The target is a type III secretion system chaperone from Betaproteobacteria. Its site consists of several beta strands and their neighboring loops, where a 65-residue minibinder docks. Every verdict on binding here is drawn from computed structures, with nothing measured.

Target sequence: MDASSLISLFGQEAGTPLALNEAGTASLAFESGPVLHLEHDPQLDALHCYVVLGRAPADPARRHAVYQQMLAANAFGRDTDGAALGLDEVTGELLLSRRLELARADTAWLRATVESMAAVAADWQRRLDGSVQDAAPDLGGAPASASVLPPDFGLRV

Starting binder: SKDRIYAFSQAVPVPAKNGLRRVLYKDGDDYYLATFDENGDMTSKKLSAEELKEYDDYPFRPRRR

The predicted pose of the binder on its target:
Amino acid sequence: MDASSLISLFGQEAGTPLALNEAGTASLAFESGPVLHLEHDPQLDALHCYVVLGRAPADPARRHAVYQQMLAANAFGRDTDGAALGLDEVTGELLLSRRLELARADTAWLRATVESMAAVAADWQRRLDGSVQDAAPDLGGAPASASVLPPDFGLRV
Amino acid sequence: SKDRIYAFSQAVPVPAKNGLRRVLYKDGDDYYLATFDENGDMTSKKLSAEELKEYDDYPFRPRRR
């Protein structure tokens, strides 16, 4: 199905008018928190679906821990439900992404994909943001990085 | 339970304020700041050119080149 038709039908089924702009993009804000971007790639005849999860931490040790968790989650598609975790090296952004081939795509597949990605992304955004909340504060101003999750501070670089 | 979706031509998340998440979006030539309350209901404010400068670090761009 062509990109414009797929996106228009998806919006109609979701009860939300949706169209690609002149740059071939659109964005979906989910009530649960994620913002999912759609981008038409005419060279690949594909629709790229992606969510920015946050920015890589400035601290090298915290950044290494985040990258290790992302690599572990990518292994065998475990924790990503068929999407990929990645890094945009130009911007330092952490991404969840998936590519849909338009020749094989329909609105049911797009809907399933965006719903799955929104849920996975929401979990990752909480994981990256919420590690401070899991740490017990030390009375001496102890760092919130005592949790087993990466510290939230990287999201504010 | 169905997750509510809001659609935008161009949008970028910006830092939350008062614990509420926010999205900067463009509609025609105008820029708006969407704020989502704790129930997920969206309200929008049209931004002046001066207010828009606060968000210079959050450009709209295609992810692909």
């Amino acid at each position: 199905m062509d990109a414009s038709s797929l996106i228009s039908l998806f919006g109609q089924e979701a009860g939300t008018p949706l169209a690609l702009n002149e740059a071939g993009t659109a964005s979906l804000a989910f009530e649960s928190g994620p913002v999912l971007h759609l981008e038409h790639d005419p060279q690949l005849d594909a629709l790229h679906c992606y969510v920015v999860l946050g920015r890589a931490p400035a601290d090298p040790a915290r950044r290494h821990a985040v990258y290790q968790q992302m690599l572990a989650a990518n292994a065998f598609g475990r924790d990503t439900d068929g999407a990929a975790l990645g890094l945009d090296e130009v911007t330092g952004e952490l991404l969840l992404s998936r590519r849909l081939e338009l020749a094989r795509a329909d609105t049911a597949w797009l809907r399933a994909t965006v719903e799955s990605m929104a849920a996975v992304a929401a979990d990752w955004q909480r994981r990256l943001d919420g590690s401070v909340q899991d740490a017990a504060p030390d009375l001496g101003g102890a760092p919130a990085s005592a949790s087993v999750l990466p510290p939230d501070f990287g999201l504010r670089v | 339970s169905k997750d509510r979706i809001y659609a935008f031509s161009q949008a970028v998340p910006v830092p939350a304020k008062n614990g509420l998440r926010r999205v900067l979006y463009k509609d025609g030539d105008d820029y708006y700041l969407a704020t989502f309350d704790e129930n997920g209901d969206m309200t929008s404010k049209k931004l002046s050119a001066e207010e828009l400068k606060e968000y210079d670090d959050y450009p709209f761009r295609p992810r692909r080149r």

The binder's first strand pairs backbone to backbone with target Ser27 and Ala29, while its arginine-rich tail reaches target Asp41 and Glu93. Below, residues belong to the binder unless marked as the target's.

Is serine 9 to valine likely to gain or lose affinity? It is predicted to lose affinity against the starting design. The backbone of loop residue Ser9 hydrogen-bonds to target Asn21, whereas the variant cannot be placed reliably. A branched, nonpolar side chain may suit this loop poorly.

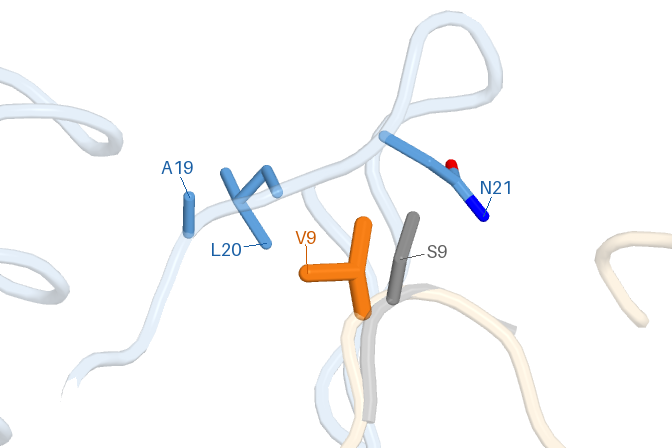
Serine 9 to valine near target Asn21, with the old side chain gray, the new one orange and target residues blue. Here and below, any dashes link polar atoms that lie close in one sampled model; the discussion ignores those that don't recur across predictions.

How would proline 13 to asparagine change the interaction? It would strengthen it in the model, and this variant becomes the running best. Pro13, in the second strand, rests against target Val35. Asn13 instead hydrogen-bonds to the backbone of target Gly33, and the binder shifts so that Arg21 bonds to target Pro34. Supplying a hydrogen-bond donor, which proline lacks, plausibly helps.

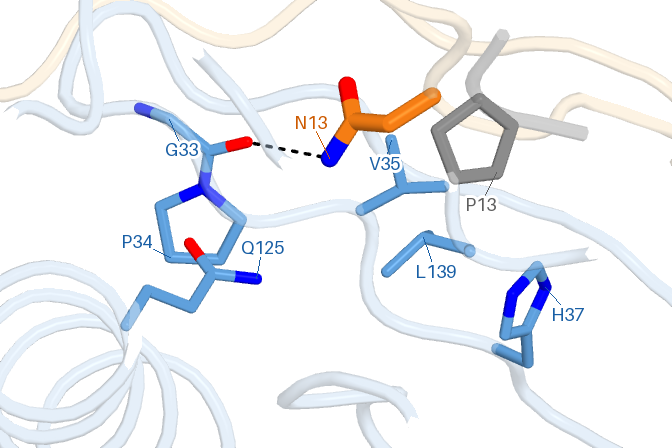
Proline 13 to asparagine, with target Gly33, Pro34 and Val35.

Do aspartate 3 to asparagine and glutamine 10 to serine raise, lower or preserve binding? They lower predicted binding. In the opening loop, Asn3 keeps its bonds to the target backbone but loses the packing and side-chain bond with target Ser32. Ser10 gains a bond to target Asn21, while Ser9 and Asn13 each lose one. Either edit could be responsible.

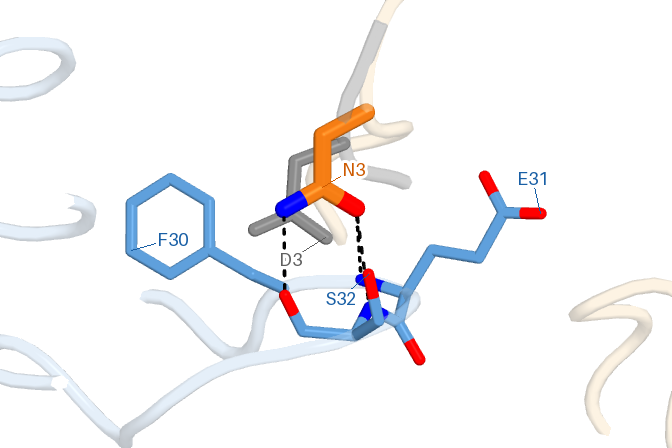
Aspartate 3 to asparagine, with target Phe30, Glu31 and Ser32.

Should you expect alanine 7 to arginine and arginine 64 to serine to boost binding? No, expect a decline. Arg7, in the first strand, gains contact with target Thr16 and Leu28. In the tail, Ser64 replaces a salt bridge to target Glu39 with hydrogen bonds and no longer lies against target Glu39 and Asp41. Lost tail packing or the bulk of Arg7 may outweigh the gains.

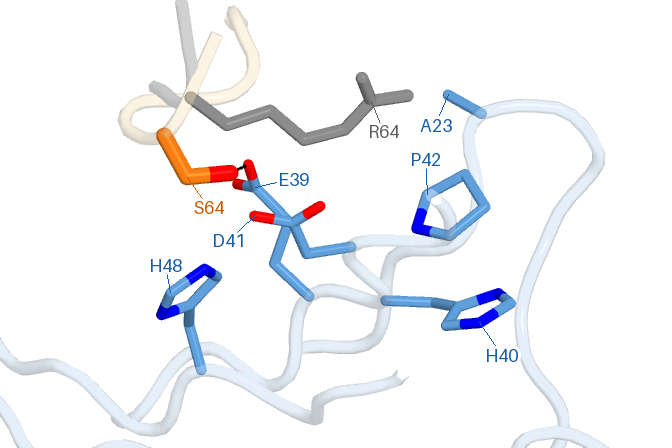
Arginine 64 to serine, with target Glu39, Asp41 and His48.

Do asparagine 13 to histidine and arginine 65 to valine make a weaker binder? Yes, a far weaker one is predicted, with no dependable docking. The edits remove the amide that bonds to target Gly33 and the charge that pairs with target Asp88, but their effects cannot be separated.

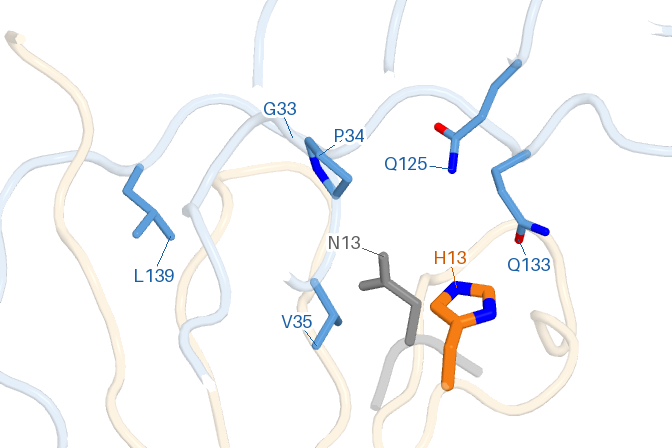
Asparagine 13 to histidine, with target Gly33, Pro34 and Val35.

Do serine 9 to aspartate and asparagine 13 to alanine improve recognition of the target? No, predicted recognition worsens. Asp9 keeps its bonds to target Asn21, but Ala13 has no side-chain donor for target Gly33, and Ala11 loses its backbone bond to target Ser27. This fits a useful role for Asn13, though the new charge may also matter.

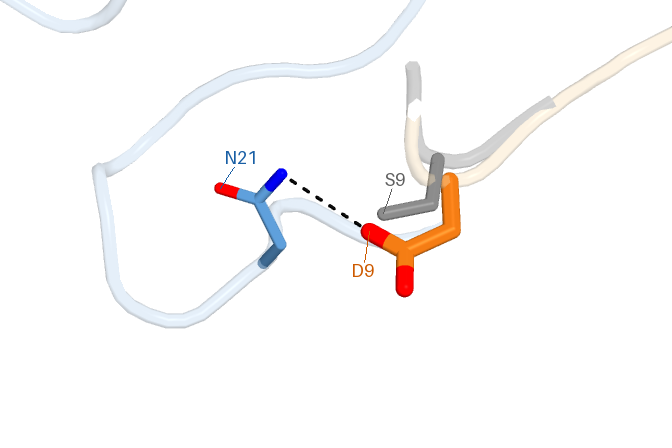
Serine 9 to aspartate, with target Asn21.

Are alanine 16 to proline and arginine 64 to valine likely to gain or lose affinity? A gain is predicted, and both edits join the running best. Pro16, in a loop, meets target Pro151. Val64 gives up the salt bridge but nestles against target Glu39, Asp41 and His48, bonding to the first through its backbone. Compact packing may serve better than charge here, or proline may help by stiffening its loop.

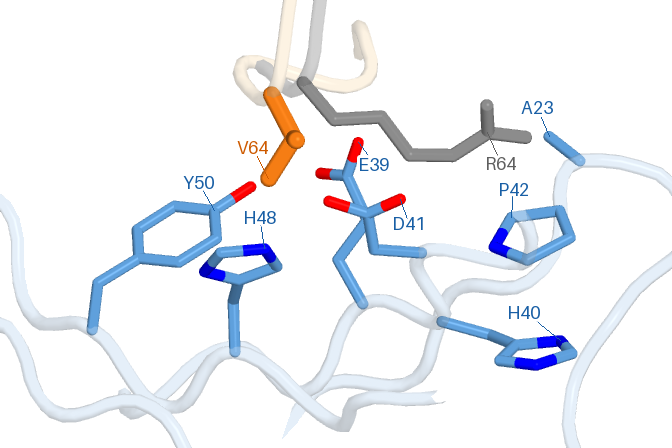
Arginine 64 to valine, with target Glu39, Asp41 and His48.

How would arginine 21 to lysine change the interaction? It is expected to weaken it. Lysine still bonds to the target backbone from this loop, but no longer lies against target Gly33. As the binder shifts, Asp3 loses packing and Arg4 loses a salt bridge, despite new contacts elsewhere. Arginine's broad, flat tip may seat this region better.

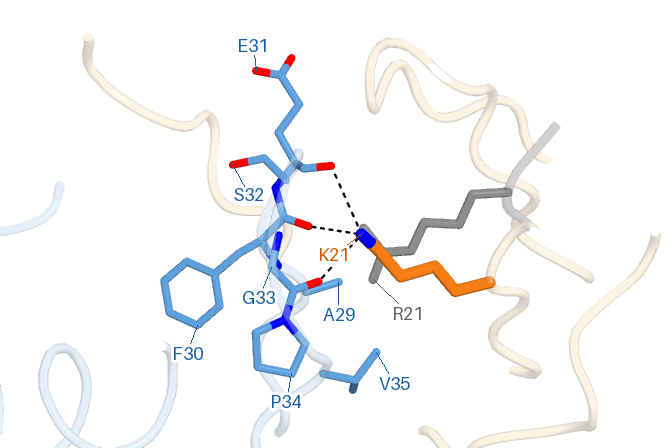
Arginine 21 to lysine, with target Phe30, Glu31 and Gly33.

Do arginine 63 to methionine and arginine 65 to isoleucine raise, lower or preserve binding? They roughly preserve it in the model, and the running best stays unchanged. Salt bridges to target Glu93 and Asp88 disappear. In exchange, Met63 lies against target Tyr50, Asp88 and Leu95, and Ile65 against target Glu39 and Asp41. Packing and added backbone bonds seem to compensate.

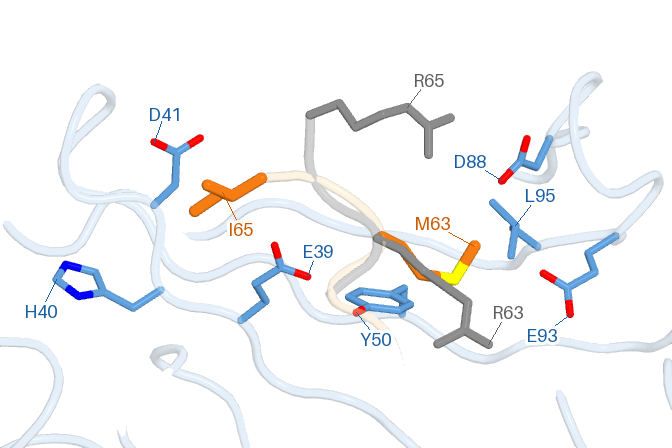
Arginine 63 to methionine and arginine 65 to isoleucine, with target Glu39, Tyr50, Asp88 and Glu93.

Should you expect valine 12 to tyrosine and tyrosine 25 to serine to boost binding? Yes, a large boost is predicted, making this the running best. Val12 only grazes target Val35, whereas Tyr12 reaches from the second strand to target His37. In the shifted complex, Tyr6 settles against target Ala29 and Glu31, and Pro62 against target Ala23. Position 25, in the third strand, has no lasting target contact either way, so the new ring is the likelier cause, though it is not tested alone.

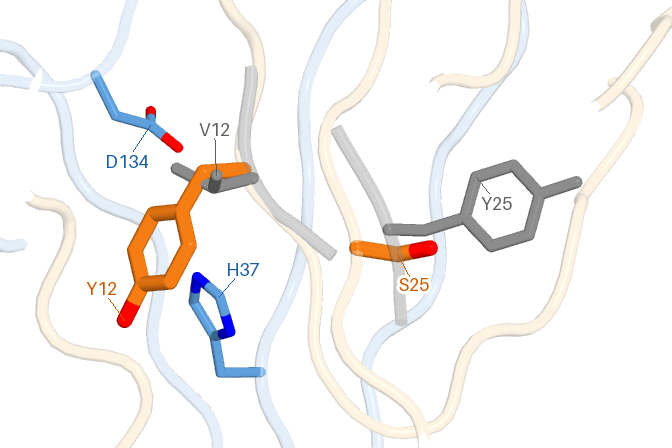
Valine 12 to tyrosine and tyrosine 25 to serine, with target His37 and Asp134.

Do aspartate 3 to histidine and phenylalanine 8 to arginine make a weaker binder? Yes, much weaker by prediction. His3 loses aspartate's hydrogen bonds to target Glu31 and Ser32. Arg8 maintains strand pairing with target Ser27 but loses the ring's contact with target Ala29. Both ends of the first strand probably loosen.

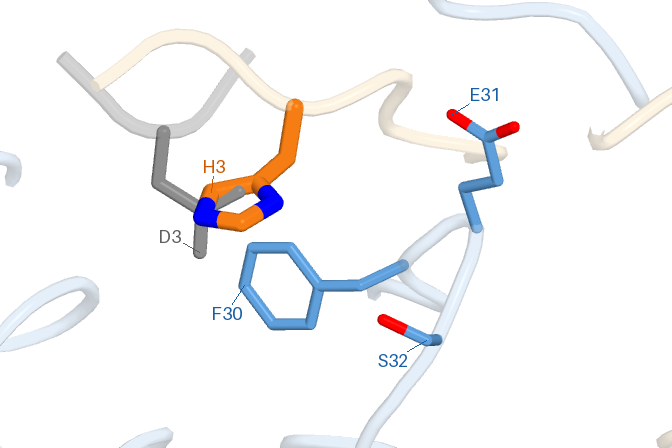
Aspartate 3 to histidine, with target Phe30, Glu31 and Ser32.

Do alanine 11 to serine and asparagine 39 to arginine improve recognition? No, computed recognition worsens sharply. Ser11, in the second strand, adds a bond to target Ser27, while loop position 39 goes from brushing target Glu31 to no persistent contact. The binder shifts, losing Tyr6 packing and the Ser9 backbone bond, which may cost more than the new bond returns.

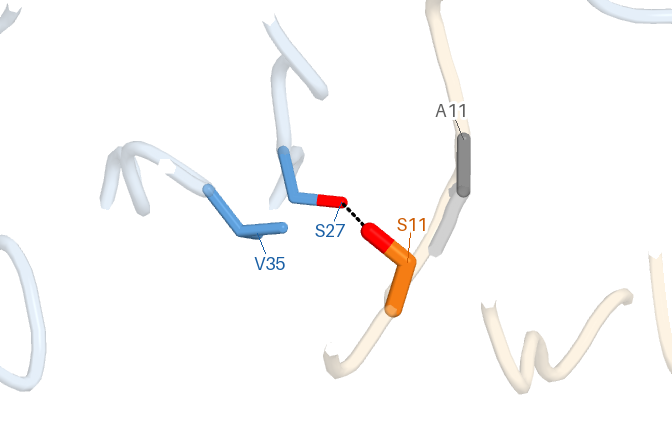
Alanine 11 to serine, with target Ser27 and Val35.

Is alanine 11 to threonine likely to gain or lose affinity? A large loss is predicted. Thr11 touches and hydrogen-bonds to target Ser27 through its side chain, but alanine's backbone bond disappears, as does Tyr6 packing. This single edit suggests that extra bulk or a hydroxyl here disturbs how the strands meet.

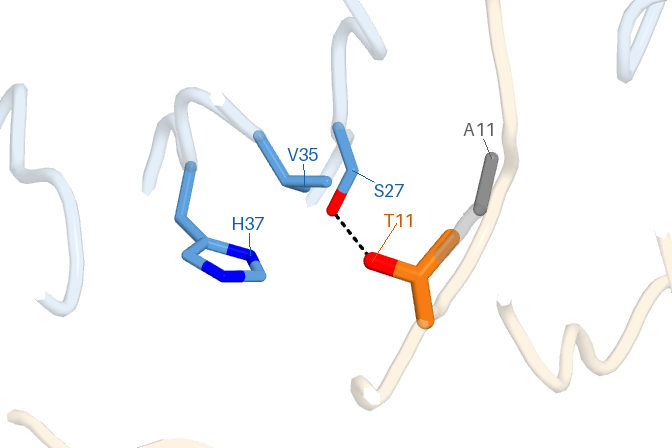
Alanine 11 to threonine, with target Ser27, Val35 and His37.

How would tyrosine 12 to lysine and proline 62 to aspartate change the interaction? They would weaken the modelled interaction. Lys12 gives up contact with target His37 and brings a positive charge near target Arg55, while Asp62 loses the tail's contact with target Ala23. Lost packing and repulsion may both contribute.

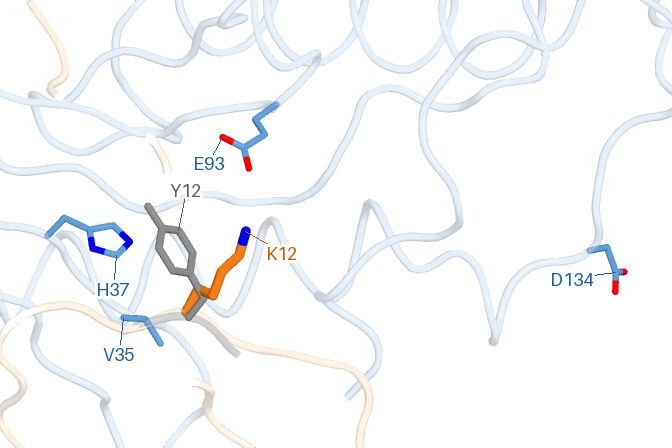
Tyrosine 12 to lysine, with target Val35 and His37.

Do tyrosine 6 to aspartate and proline 15 to threonine raise, lower or preserve binding? They lower predicted binding greatly, leaving the binder's placement uncertain. Tyr6 pairs with target Ala29 and leans on target Glu31, whereas Pro15 sits in a loop without stable target contact. Aspartate forms strands poorly and could repel that glutamate, although losing proline's rigidity may also hurt.

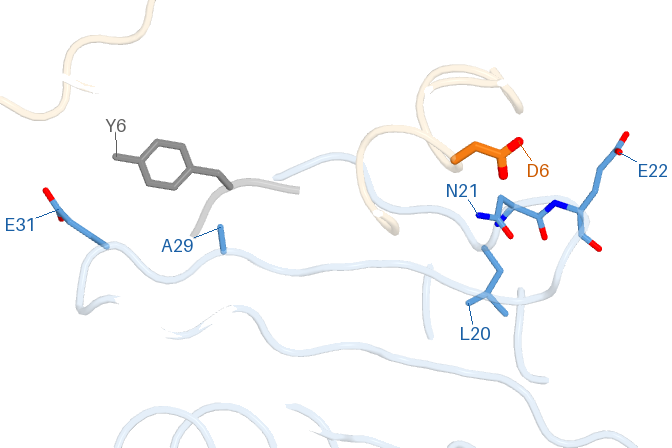
Tyrosine 6 to aspartate, overlaid on the earlier design's pose, with target Ala29 and Glu31.

Should you expect tyrosine 6 to tryptophan and tyrosine 58 to lysine to boost binding? No, a decline is predicted. Trp6 retains tyrosine's strand pairing and packing partners. Loop position 58, previously without steady contact, now forms a salt bridge with target Glu93 but also approaches the like charge of target Arg55. The contacts do not clearly explain the decline.

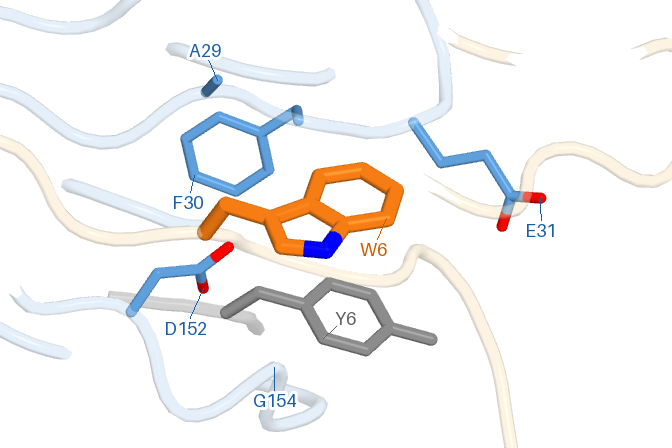
Tyrosine 6 to tryptophan, with target Ala29 and Glu31.

The best design overall carries proline 13 to asparagine, alanine 16 to proline, arginine 64 to valine, valine 12 to tyrosine and tyrosine 25 to serine. It is predicted to bind far better than the start, with a confidently modelled interface.

Final binder: SKDRIYAFSQAYNVPPKNGLRRVLSKDGDDYYLATFDENGDMTSKKLSAEELKEYDDYPFRPRVR

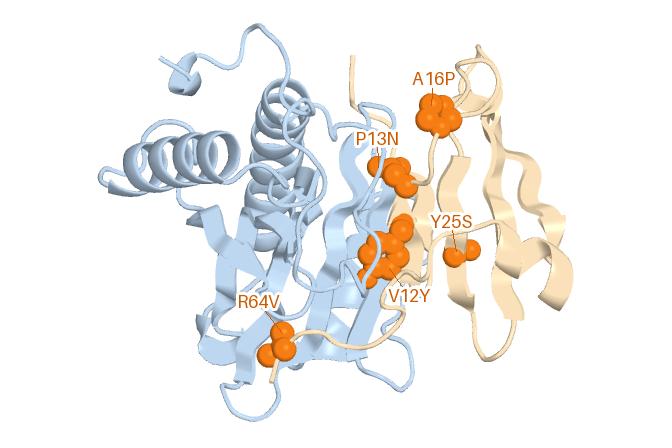
The final complex, with the target pale blue, the binder pale orange and side chains that differ from the start as orange spheres.

Against this target, the predictions favor backbone pairing along target Ser27 to Glu31, supported by nonpolar Ile5 and aromatic Tyr6 and Phe8. Around it they favor hydrogen-bonding side chains: Asp3 at target Ser32, Ser9 at target Asn21, and Asn13 and Arg21 at the backbone around target Gly33. The second strand does best with a small alanine at 11 and a tyrosine at 12 that reaches target His37. In the tail, Pro62 and Val64 supply compact packing, while positions 63 and 65 fare about equally as a pair of arginines or of nonpolar residues.

The predictions disfavor valine at 9, threonine at 11 and lysine at 21. Paired edits also argue, less directly, against serine at 11, replacing Asp3 or Asn13, and trading the rings at 6, 8 or 12 for charges.